# A nanobody against a RelE/ParE family toxin

The starting design is a nanobody set against a helix and neighbouring loops of its target, a type II toxin-antitoxin system RelE/ParE family toxin from Chitinophagaceae. The target sequence may represent one domain of the protein.

Target: MIVRWSKRAQSELQLAYDYIKLDSSQNAEKVKDKLISRTETLAAFPEIYPLDKYKINNRGRYRAFVLYHYRISYKVMKDAVLIVRLRHTSMSPLSY

Starting nanobody: QVQLQESGGGSVQAGGSLKLSCAASGRIDGPIIWGWFRQAPGQDREFVATITFKGTIIYADSVKGRFTISRDNAKNTGYLQMNSLKPEDTAVYYCAAALIRGGRVLGGKPYWGQGTQVTVSS

Modelled complex:
Amino acid sequence: MIVRWSKRAQSELQLAYDYIKLDSSQNAEKVKDKLISRTETLAAFPEIYPLDKYKINNRGRYRAFVLYHYRISYKVMKDAVLIVRLRHTSMSPLSY
Amino acid sequence: QVQLQESGGGSVQAGGSLKLSCAASGRIDGPIIWGWFRQAPGQDREFVATITFKGTIIYADSVKGRFTISRDNAKNTGYLQMNSLKPEDTAVYYCAAALIRGGRVLGGKPYWGQGTQVTVSS
Repeated sequence: MIVRWSKRAQSELQLAYDYIKLDSSQNAEKVKDKLISRTETLAAFPEIYPLDKYKINNRGRYRAFVLYHYRISYKVMKDAVLIVRLRHTSMSPLSY
Repeated sequence: QVQLQESGGGSVQAGGSLKLSCAASGRIDGPIIWGWFRQAPGQDREFVATITFKGTIIYADSVKGRFTISRDNAKNTGYLQMNSLKPEDTAVYYCAAALIRGGRVLGGKPYWGQGTQVTVSS
């Protein structure tokens, strides 16, 4: 089991990193490192977070959690966990 | 190959405490992420807690503030201290261990113990 990032989620992480970096390069690295560390736990135990209520027709594969004011959505696949979205919690949740 | 041995289960009255242990033996080729899960009769297995090698901890909401996960990296042992136990905590408790290297679970999945019964009577 490994963690993969969708193209969209990679872009959203980069945008979050760049935004934080305007204020503090050290804090931007800290937040990125904490997010990556939390995703390591998902590779081991992908079902530790609840089902994502914003996922339309969720068939039990999509889950989400919040870290550092970011909501991270991921899909549990046979051999991987796919990070699909990363959005700041001050933004309105979007169905997907 | 890694083998897990759980211990410390048993019966206790509501409000009581138990401490579970999980000893890993065999070939340990990397940092361990420990997990505790539980399953009551007729229910799906439920996440309880995880701890990483560096000490990052996650609890299920139902146990937060009452249970404490820990580990001893030198002994390859994980622990779950369960305080303020309630009858709804009655379940078979399973430990799990995932060996992590470079963001990858070695062998593709965690190892699982056979379970230990915890019974909380009112």

Numbering is sequential along each chain, not by an antibody scheme. The binder's Ile33, Phe37, Thr50, Ala96 and Pro110 gather around target Phe45. In CDR2, Ile58 lies against target Arg38, Thr41 and Tyr49, while framework Phe47 meets target Ile48. CDR3 covers target Ala43 and Ala44 and reaches the target's N-terminus.

All structures and binding effects here, however plausible, are computed predictions rather than measurements. Each step makes substitutions in the parent, the best design so far, and is compared with it.

## CDR2 and CDR1 along the target helix

Step 1 changes Ile58 to Ala, shortening the side chain that touches target Arg38, Thr41 and Tyr49. Predicted affinity holds steady, and the parent stays. Ala58 reaches only Arg38, and binder Ile33 leaves target Glu40. New contacts may compensate: binder Phe37 meets target Ile48, Thr56 meets target Ser37, and the Ile57 backbone hydrogen-bonds to target Arg38.

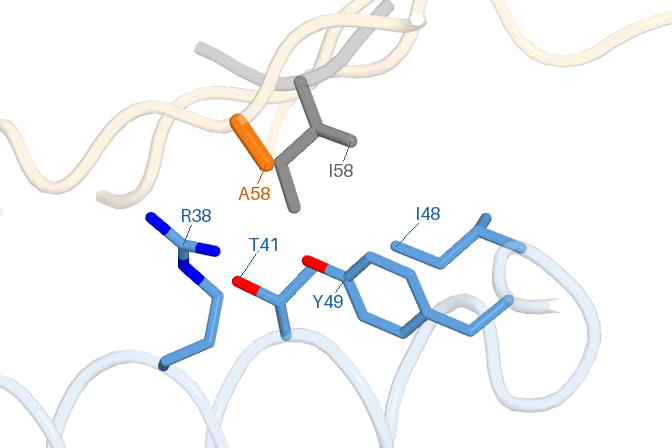
Ile58 to Ala beside target Arg38, Thr41, Ile48 and Tyr49, with the old side chain gray, the new one orange and target residues blue. These views use one predicted model apiece and draw its polar contacts as dashes; the discussion ignores those that don't recur across predictions.

Step 2 pairs Thr52 to Lys with Gly108 to Glu. Thr52 grazes target Thr41, and Gly108 forms a backbone hydrogen bond with target Met1. The variant ranks far lower and has no reliable docked position. Either long, charged side chain could be hard to accommodate, and their effects cannot be separated.

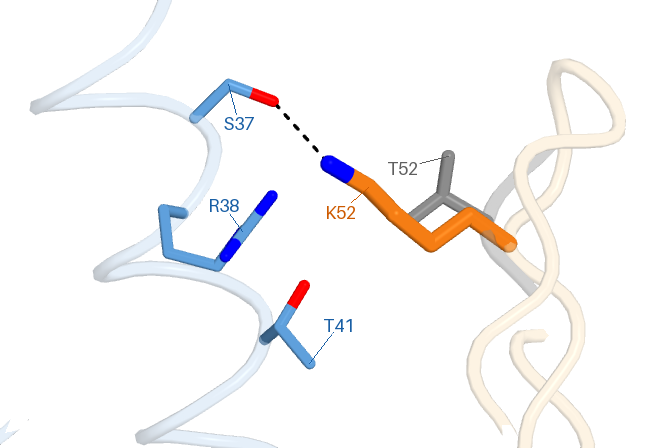
Thr52 to Lys near target Ser37, Arg38 and Thr41.

Step 3 makes two CDR1 substitutions, Pro31 to Asn and Ile33 to Asp. Pro31 has no lasting target contact, whereas Ile33 touches target Glu40, Ala44 and Phe45. Predicted affinity rises, and this design becomes the parent.

Asn31 also stays clear of the target, and Asp33 keeps only Ala44. Binder Thr52 and Thr56 now rest on target Thr41, and Lys54 forms a salt bridge with target Glu40, although Arg104 loosens from target Ile2. Less bulk at 33 may let CDR2 settle against the helix, but Asn31 could also contribute by changing the loop's shape.

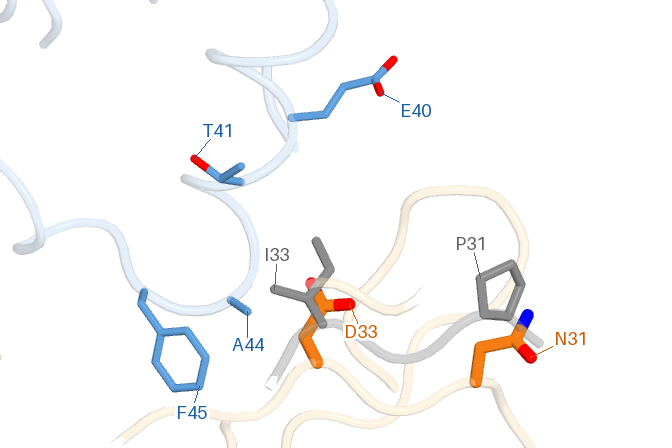
Ile33 to Asp and Pro31 to Asn, with target Glu40, Thr41, Ala44 and Phe45.

Step 4 changes Ile28 to Thr, at a CDR1 position with no steady hold on the target. The ranking is essentially unchanged, so the parent stays. Thr28 makes no lasting contact either, which probably explains the tolerance.

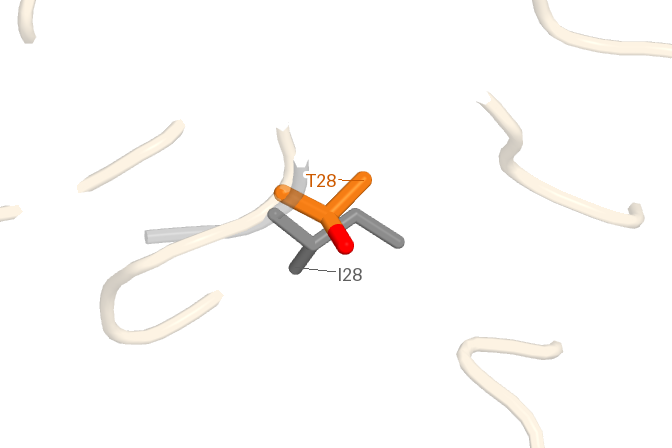
Ile28 to Thr, with no target residue close enough to draw.

In step 5, Lys54 to Arg replaces the salt-bridge partner of target Glu40. The variant is expected to bind about as well and is not adopted. Arg54 only brushes Glu40, and binder Ile58 loses a contact with target Ile48, while Arg104 regains target Ile2. The salt bridge therefore seems dispensable, at least when the positive charge remains.

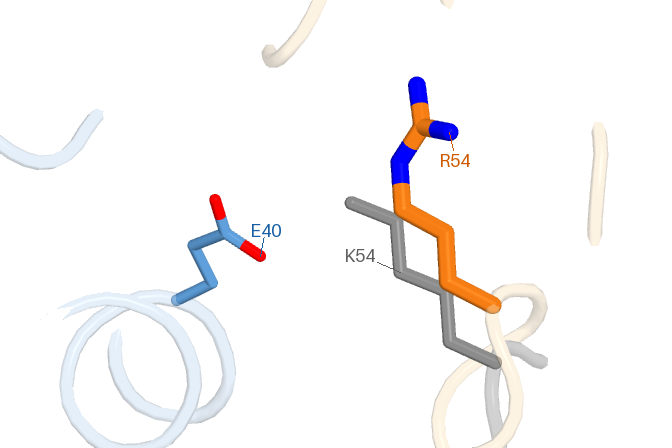
Lys54 to Arg beside target Glu40.

## The surroundings of target Phe45 and the CDR3 loop

Step 6 changes Gly35 to Lys, where the glycine lightly touches target Phe45. Predicted affinity falls sharply, and no convincing complex forms. Glycine's lack of a side chain probably leaves room for the aromatic ring, whereas lysine would add both bulk and a buried charge.

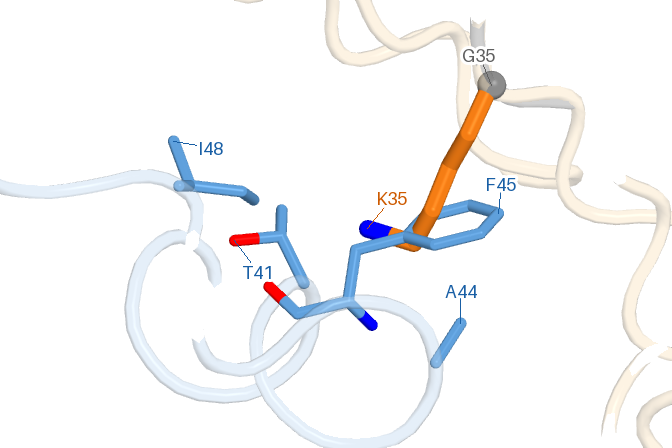
Gly35 to Lys, laid onto the parent's pose, with target Thr41, Ala44, Phe45 and Ile48.

Step 7 combines Asp33 to Asn with Pro110 to Leu. Asp33 sits against target Ala44, and Pro110 against target Phe45. This design is expected to be a much weaker binder, and its placement is uncertain. Leucine may disturb a CDR3 shape that proline holds beside the ring, but losing the charge at 33 could matter too.

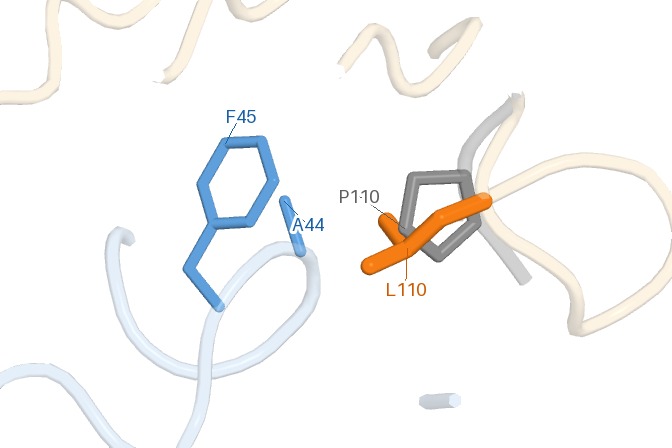
Pro110 to Leu, laid onto the parent's pose, beside target Ala44 and Phe45.

Step 8 substitutes Gly103 to His, in a part of CDR3 that skims target Met1 and Ile2. Predicted affinity hardly moves, and the parent is retained. His103 skims the same residues, suggesting that this glycine has open space beside it.

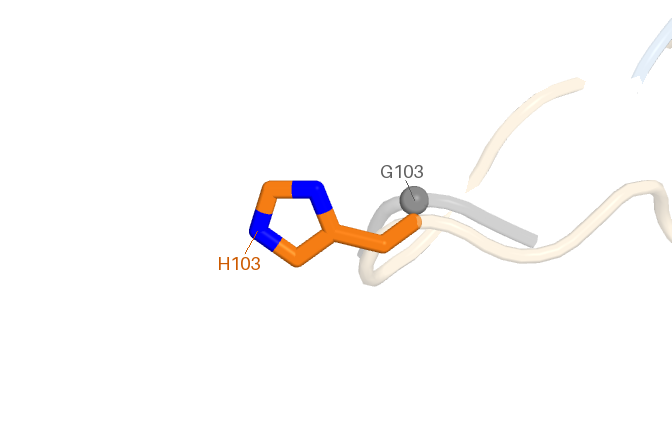
Gly103 to His, with no target residue near enough to be shown.

Step 9 brings together Gly35 to Arg and Pro110 to Lys. Gly35 borders target Phe45, and Pro110 presses against it. The pair ranks far lower, with no dependable binding mode. Long, positive side chains likely suit this nonpolar spot poorly, though the step does not show which substitution is responsible.

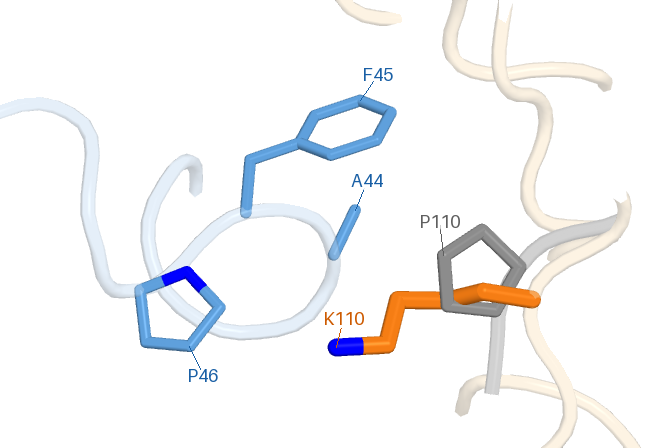
Pro110 to Lys, laid onto the parent's pose, near target Ala44, Phe45 and Pro46.

Step 10 changes Asp33 to Trp, at the contact with target Ala44. The result is expected to be a weaker binder. Trp33 spreads over target Glu40, Thr41 and Ala44, but binder Thr52 and Thr56 lose Thr41, and the Lys54 salt bridge disappears. The large ring seems to hold CDR2 off the helix, as the original isoleucine may have done. One residue can gain contacts at its neighbours' expense.

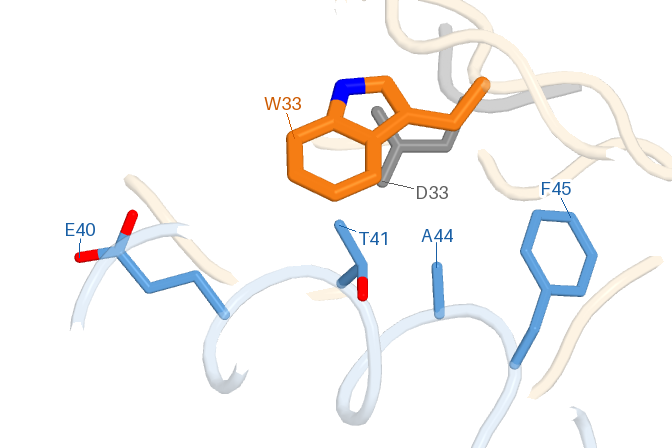
Asp33 to Trp among target Glu40, Thr41, Ala44 and Phe45.

In step 11, Ala96 to Met lengthens a side chain that touches target Phe45. Predicted affinity falls. Met96 still meets the ring, and binder Arg104 gains target Ile2, so the contacts do not explain the decline. Crowding around Phe45 is one possibility.

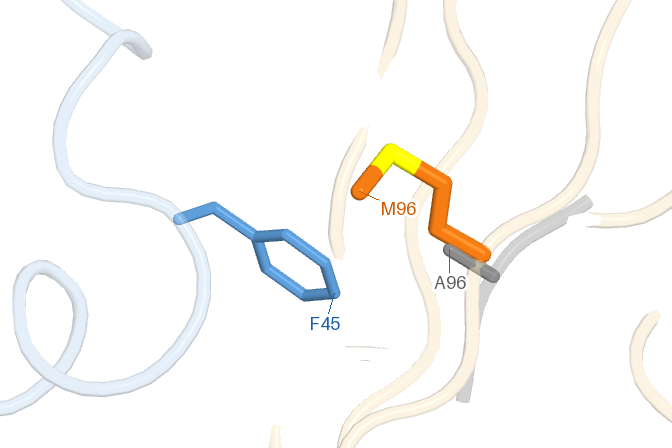
Ala96 to Met beside target Phe45.

## The helix face from target Thr41 to Phe45

Step 12 changes Thr56 to Val, at a CDR2 contact with target Thr41. The variant ranks level with the parent, which stays. Val56 keeps that contact, while binder Ile58 slips off target Ile48. Valine has nearly the shape of threonine, so the hydroxyl appears unnecessary here.

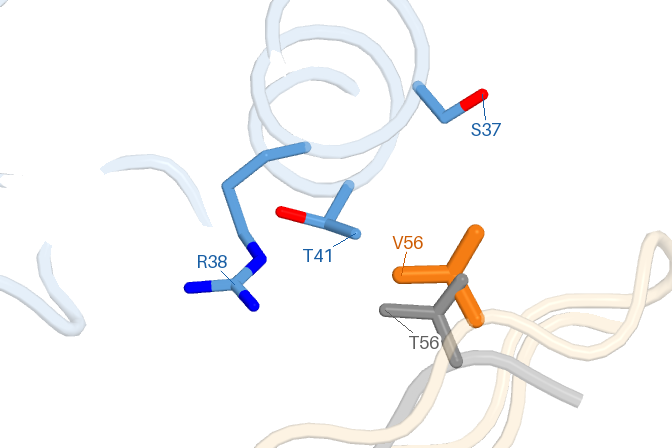
Thr56 to Val near target Ser37, Arg38 and Thr41.

Step 13 joins Lys54 to Arg with Ala98 to Tyr. Lys54 pairs with target Glu40, and Ala98 lies against target Ala44. Predicted affinity falls steeply, and no clear docking emerges. Because Arg54 alone is tolerated, Tyr98 is the likely cause: a close fit between two alanines leaves little space for a ring.

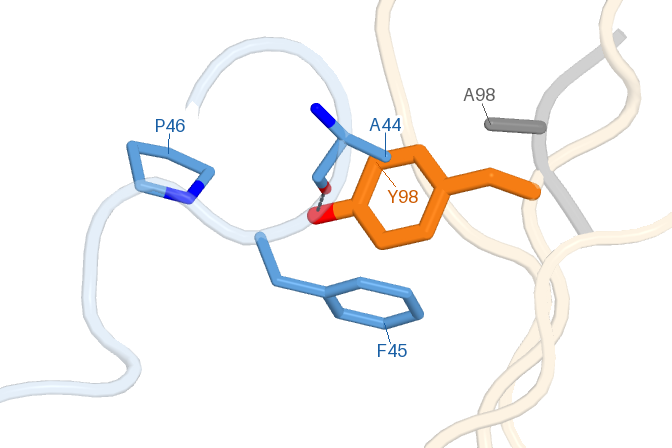
Ala98 to Tyr beside target Ala44, Phe45 and Pro46.

Step 14 makes the substitutions Gly35 to Leu and Thr56 to Ser. The glycine sits at the edge of target Phe45, and the threonine on target Thr41. A much weaker binder is expected, with no trustworthy placement. Leu35 is the stronger suspect, which would mean that even nonpolar bulk is unwelcome there, but Ser56 is not tested separately.

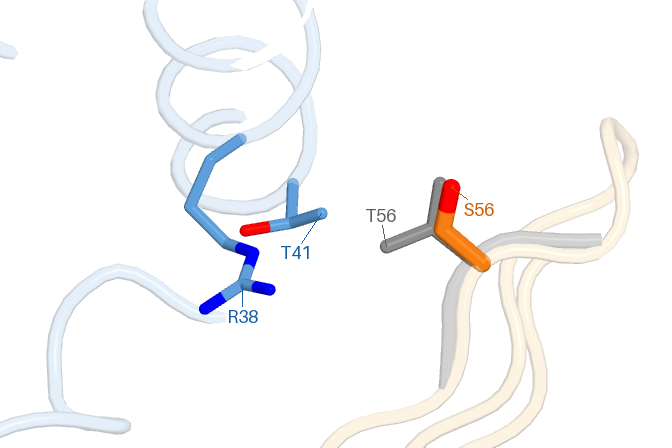
Thr56 to Ser, laid onto the parent's pose, with target Arg38 and Thr41.

Step 15 tests Gly35 to Arg by itself, at the glancing contact with target Phe45. It ranks far lower, and the complex is poorly defined. Arginine, probably too large for the space, is thus enough to account for step 9, leaving the effect of Lys110 unknown.

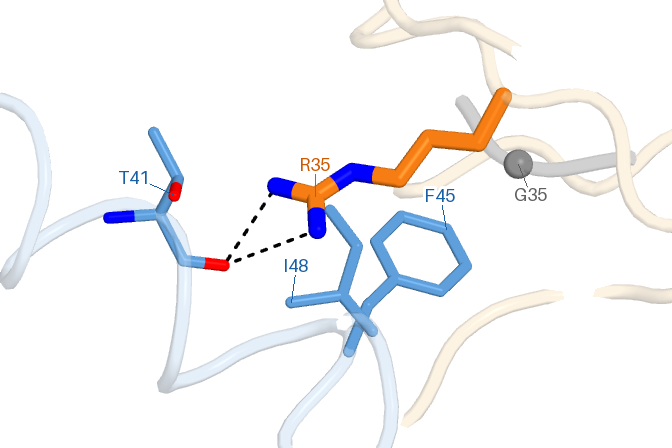
Gly35 to Arg near target Thr41, Phe45 and Ile48.

Step 16 combines Asp33 to Ser with Arg104 to Ser. Asp33 contacts target Ala44, while Arg104 brushes target Met1 and Ile2. This variant ranks lower. Ser33 only grazes target Phe45, and Ser104 only Ile2. Binder Thr56 loses target Thr41, and Val105 gives up its packing and backbone hydrogen bond with target Met1, which bonds to binder Gly108 instead. Smallness alone may not suffice at 33, although Ser104 could equally be unsettling CDR3.

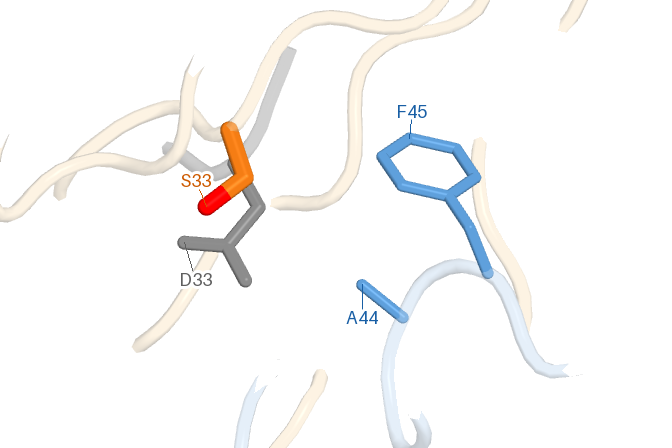
Asp33 to Ser beside target Ala44 and Phe45.

Step 17 changes Gly35 to Tyr, again at the fringe of target Phe45. Predicted affinity drops a long way, and the nanobody finds no well-defined position. Aromatic rings can stack when there is room, but here tyrosine probably competes for the space Phe45 needs.

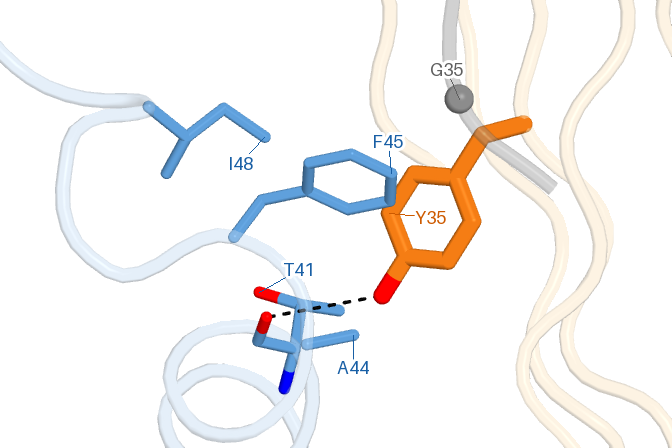
Gly35 to Tyr with target Thr41, Ala44, Phe45 and Ile48.

## The CDR2 and CDR3 flanks

Step 18 pairs Ile58 to Val with Val105 to Ile. Ile58 spans target Arg38, Thr41, Ile48 and Tyr49. Val105 touches target Met1 and Ala43 and shares a backbone hydrogen bond with Met1. The design is expected to be a weaker binder. Val58 keeps only Arg38 and Thr41, Ile105 shifts to target Ala44, and binder Arg104 gains target Ile2. The tolerance of Ala58 in step 1 points toward the lost Met1 contacts, but that was a different parent, so either substitution may contribute.

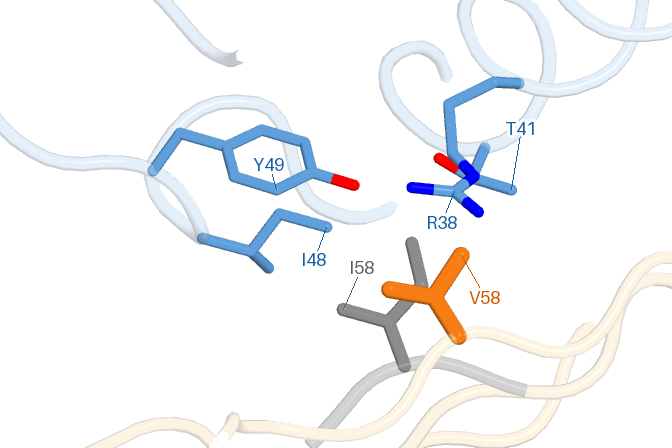
Ile58 to Val beside target Arg38, Thr41, Ile48 and Tyr49.

Step 19 changes Thr52 to Ser, removing a methyl group from a residue that rests on target Thr41. Predicted affinity rises, and the substitution is carried forward. Ser52 touches Thr41 only lightly, so added contact there is not the explanation. The smaller side chain may ease the fit of CDR2 against the helix.

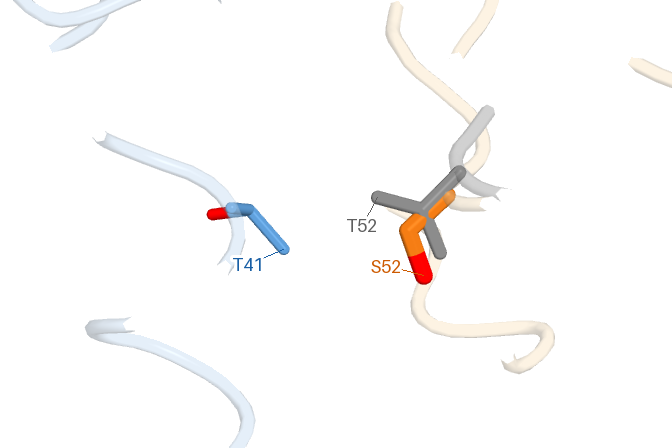
Thr52 to Ser beside target Thr41.

## The whole interface

The best design comes from step 19 and carries Pro31 to Asn, Ile33 to Asp and Thr52 to Ser. It ranks far higher than the start, and its interface is predicted with moderate confidence.

Final nanobody: QVQLQESGGGSVQAGGSLKLSCAASGRIDGNIDWGWFRQAPGQDREFVATISFKGTIIYADSVKGRFTISRDNAKNTGYLQMNSLKPEDTAVYYCAAALIRGGRVLGGKPYWGQGTQVTVSS

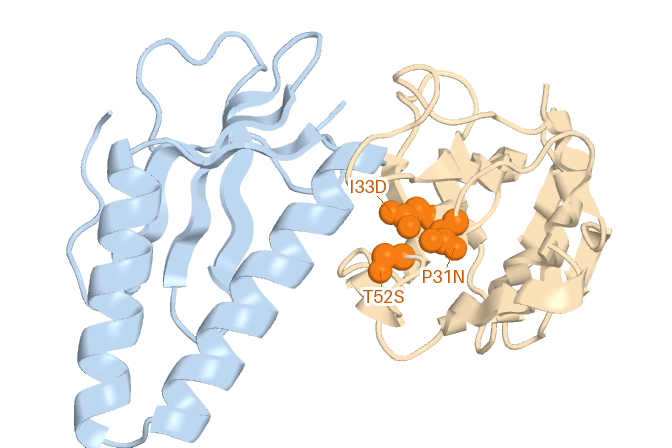
The final complex, with the target pale blue, the binder pale orange and side chains that differ from the start as orange spheres.

The predictions favor a close, uncrowded fit around target Ala44 and Phase45's ring. The binder supplies it with aromatic Phe37, compact Thr50 and Pro110, small alanines at 96 and 98, and glycine at 35. Aspartate is the preferred residue among those tried at 33, though it arrives together with Asn31.

Along the helix, the predictions favor small Ser52 and accept threonine or valine at 56, both positions facing target Thr41. Binder Lys54 complements target Glu40, and arginine serves about as well. Nonpolar Phe47 and Ile58 cover target Ile48, while Val105 holds target Met1 through backbone and packing contacts. Binder Arg104 touches target Ile2 but sits near the like charge of target Arg4. Positions 28 and 103 appear tolerant.

The main thing to avoid is added bulk near the centre of the interface, whether charged or nonpolar, at binder positions 33, 96, probably 98 and above all 35.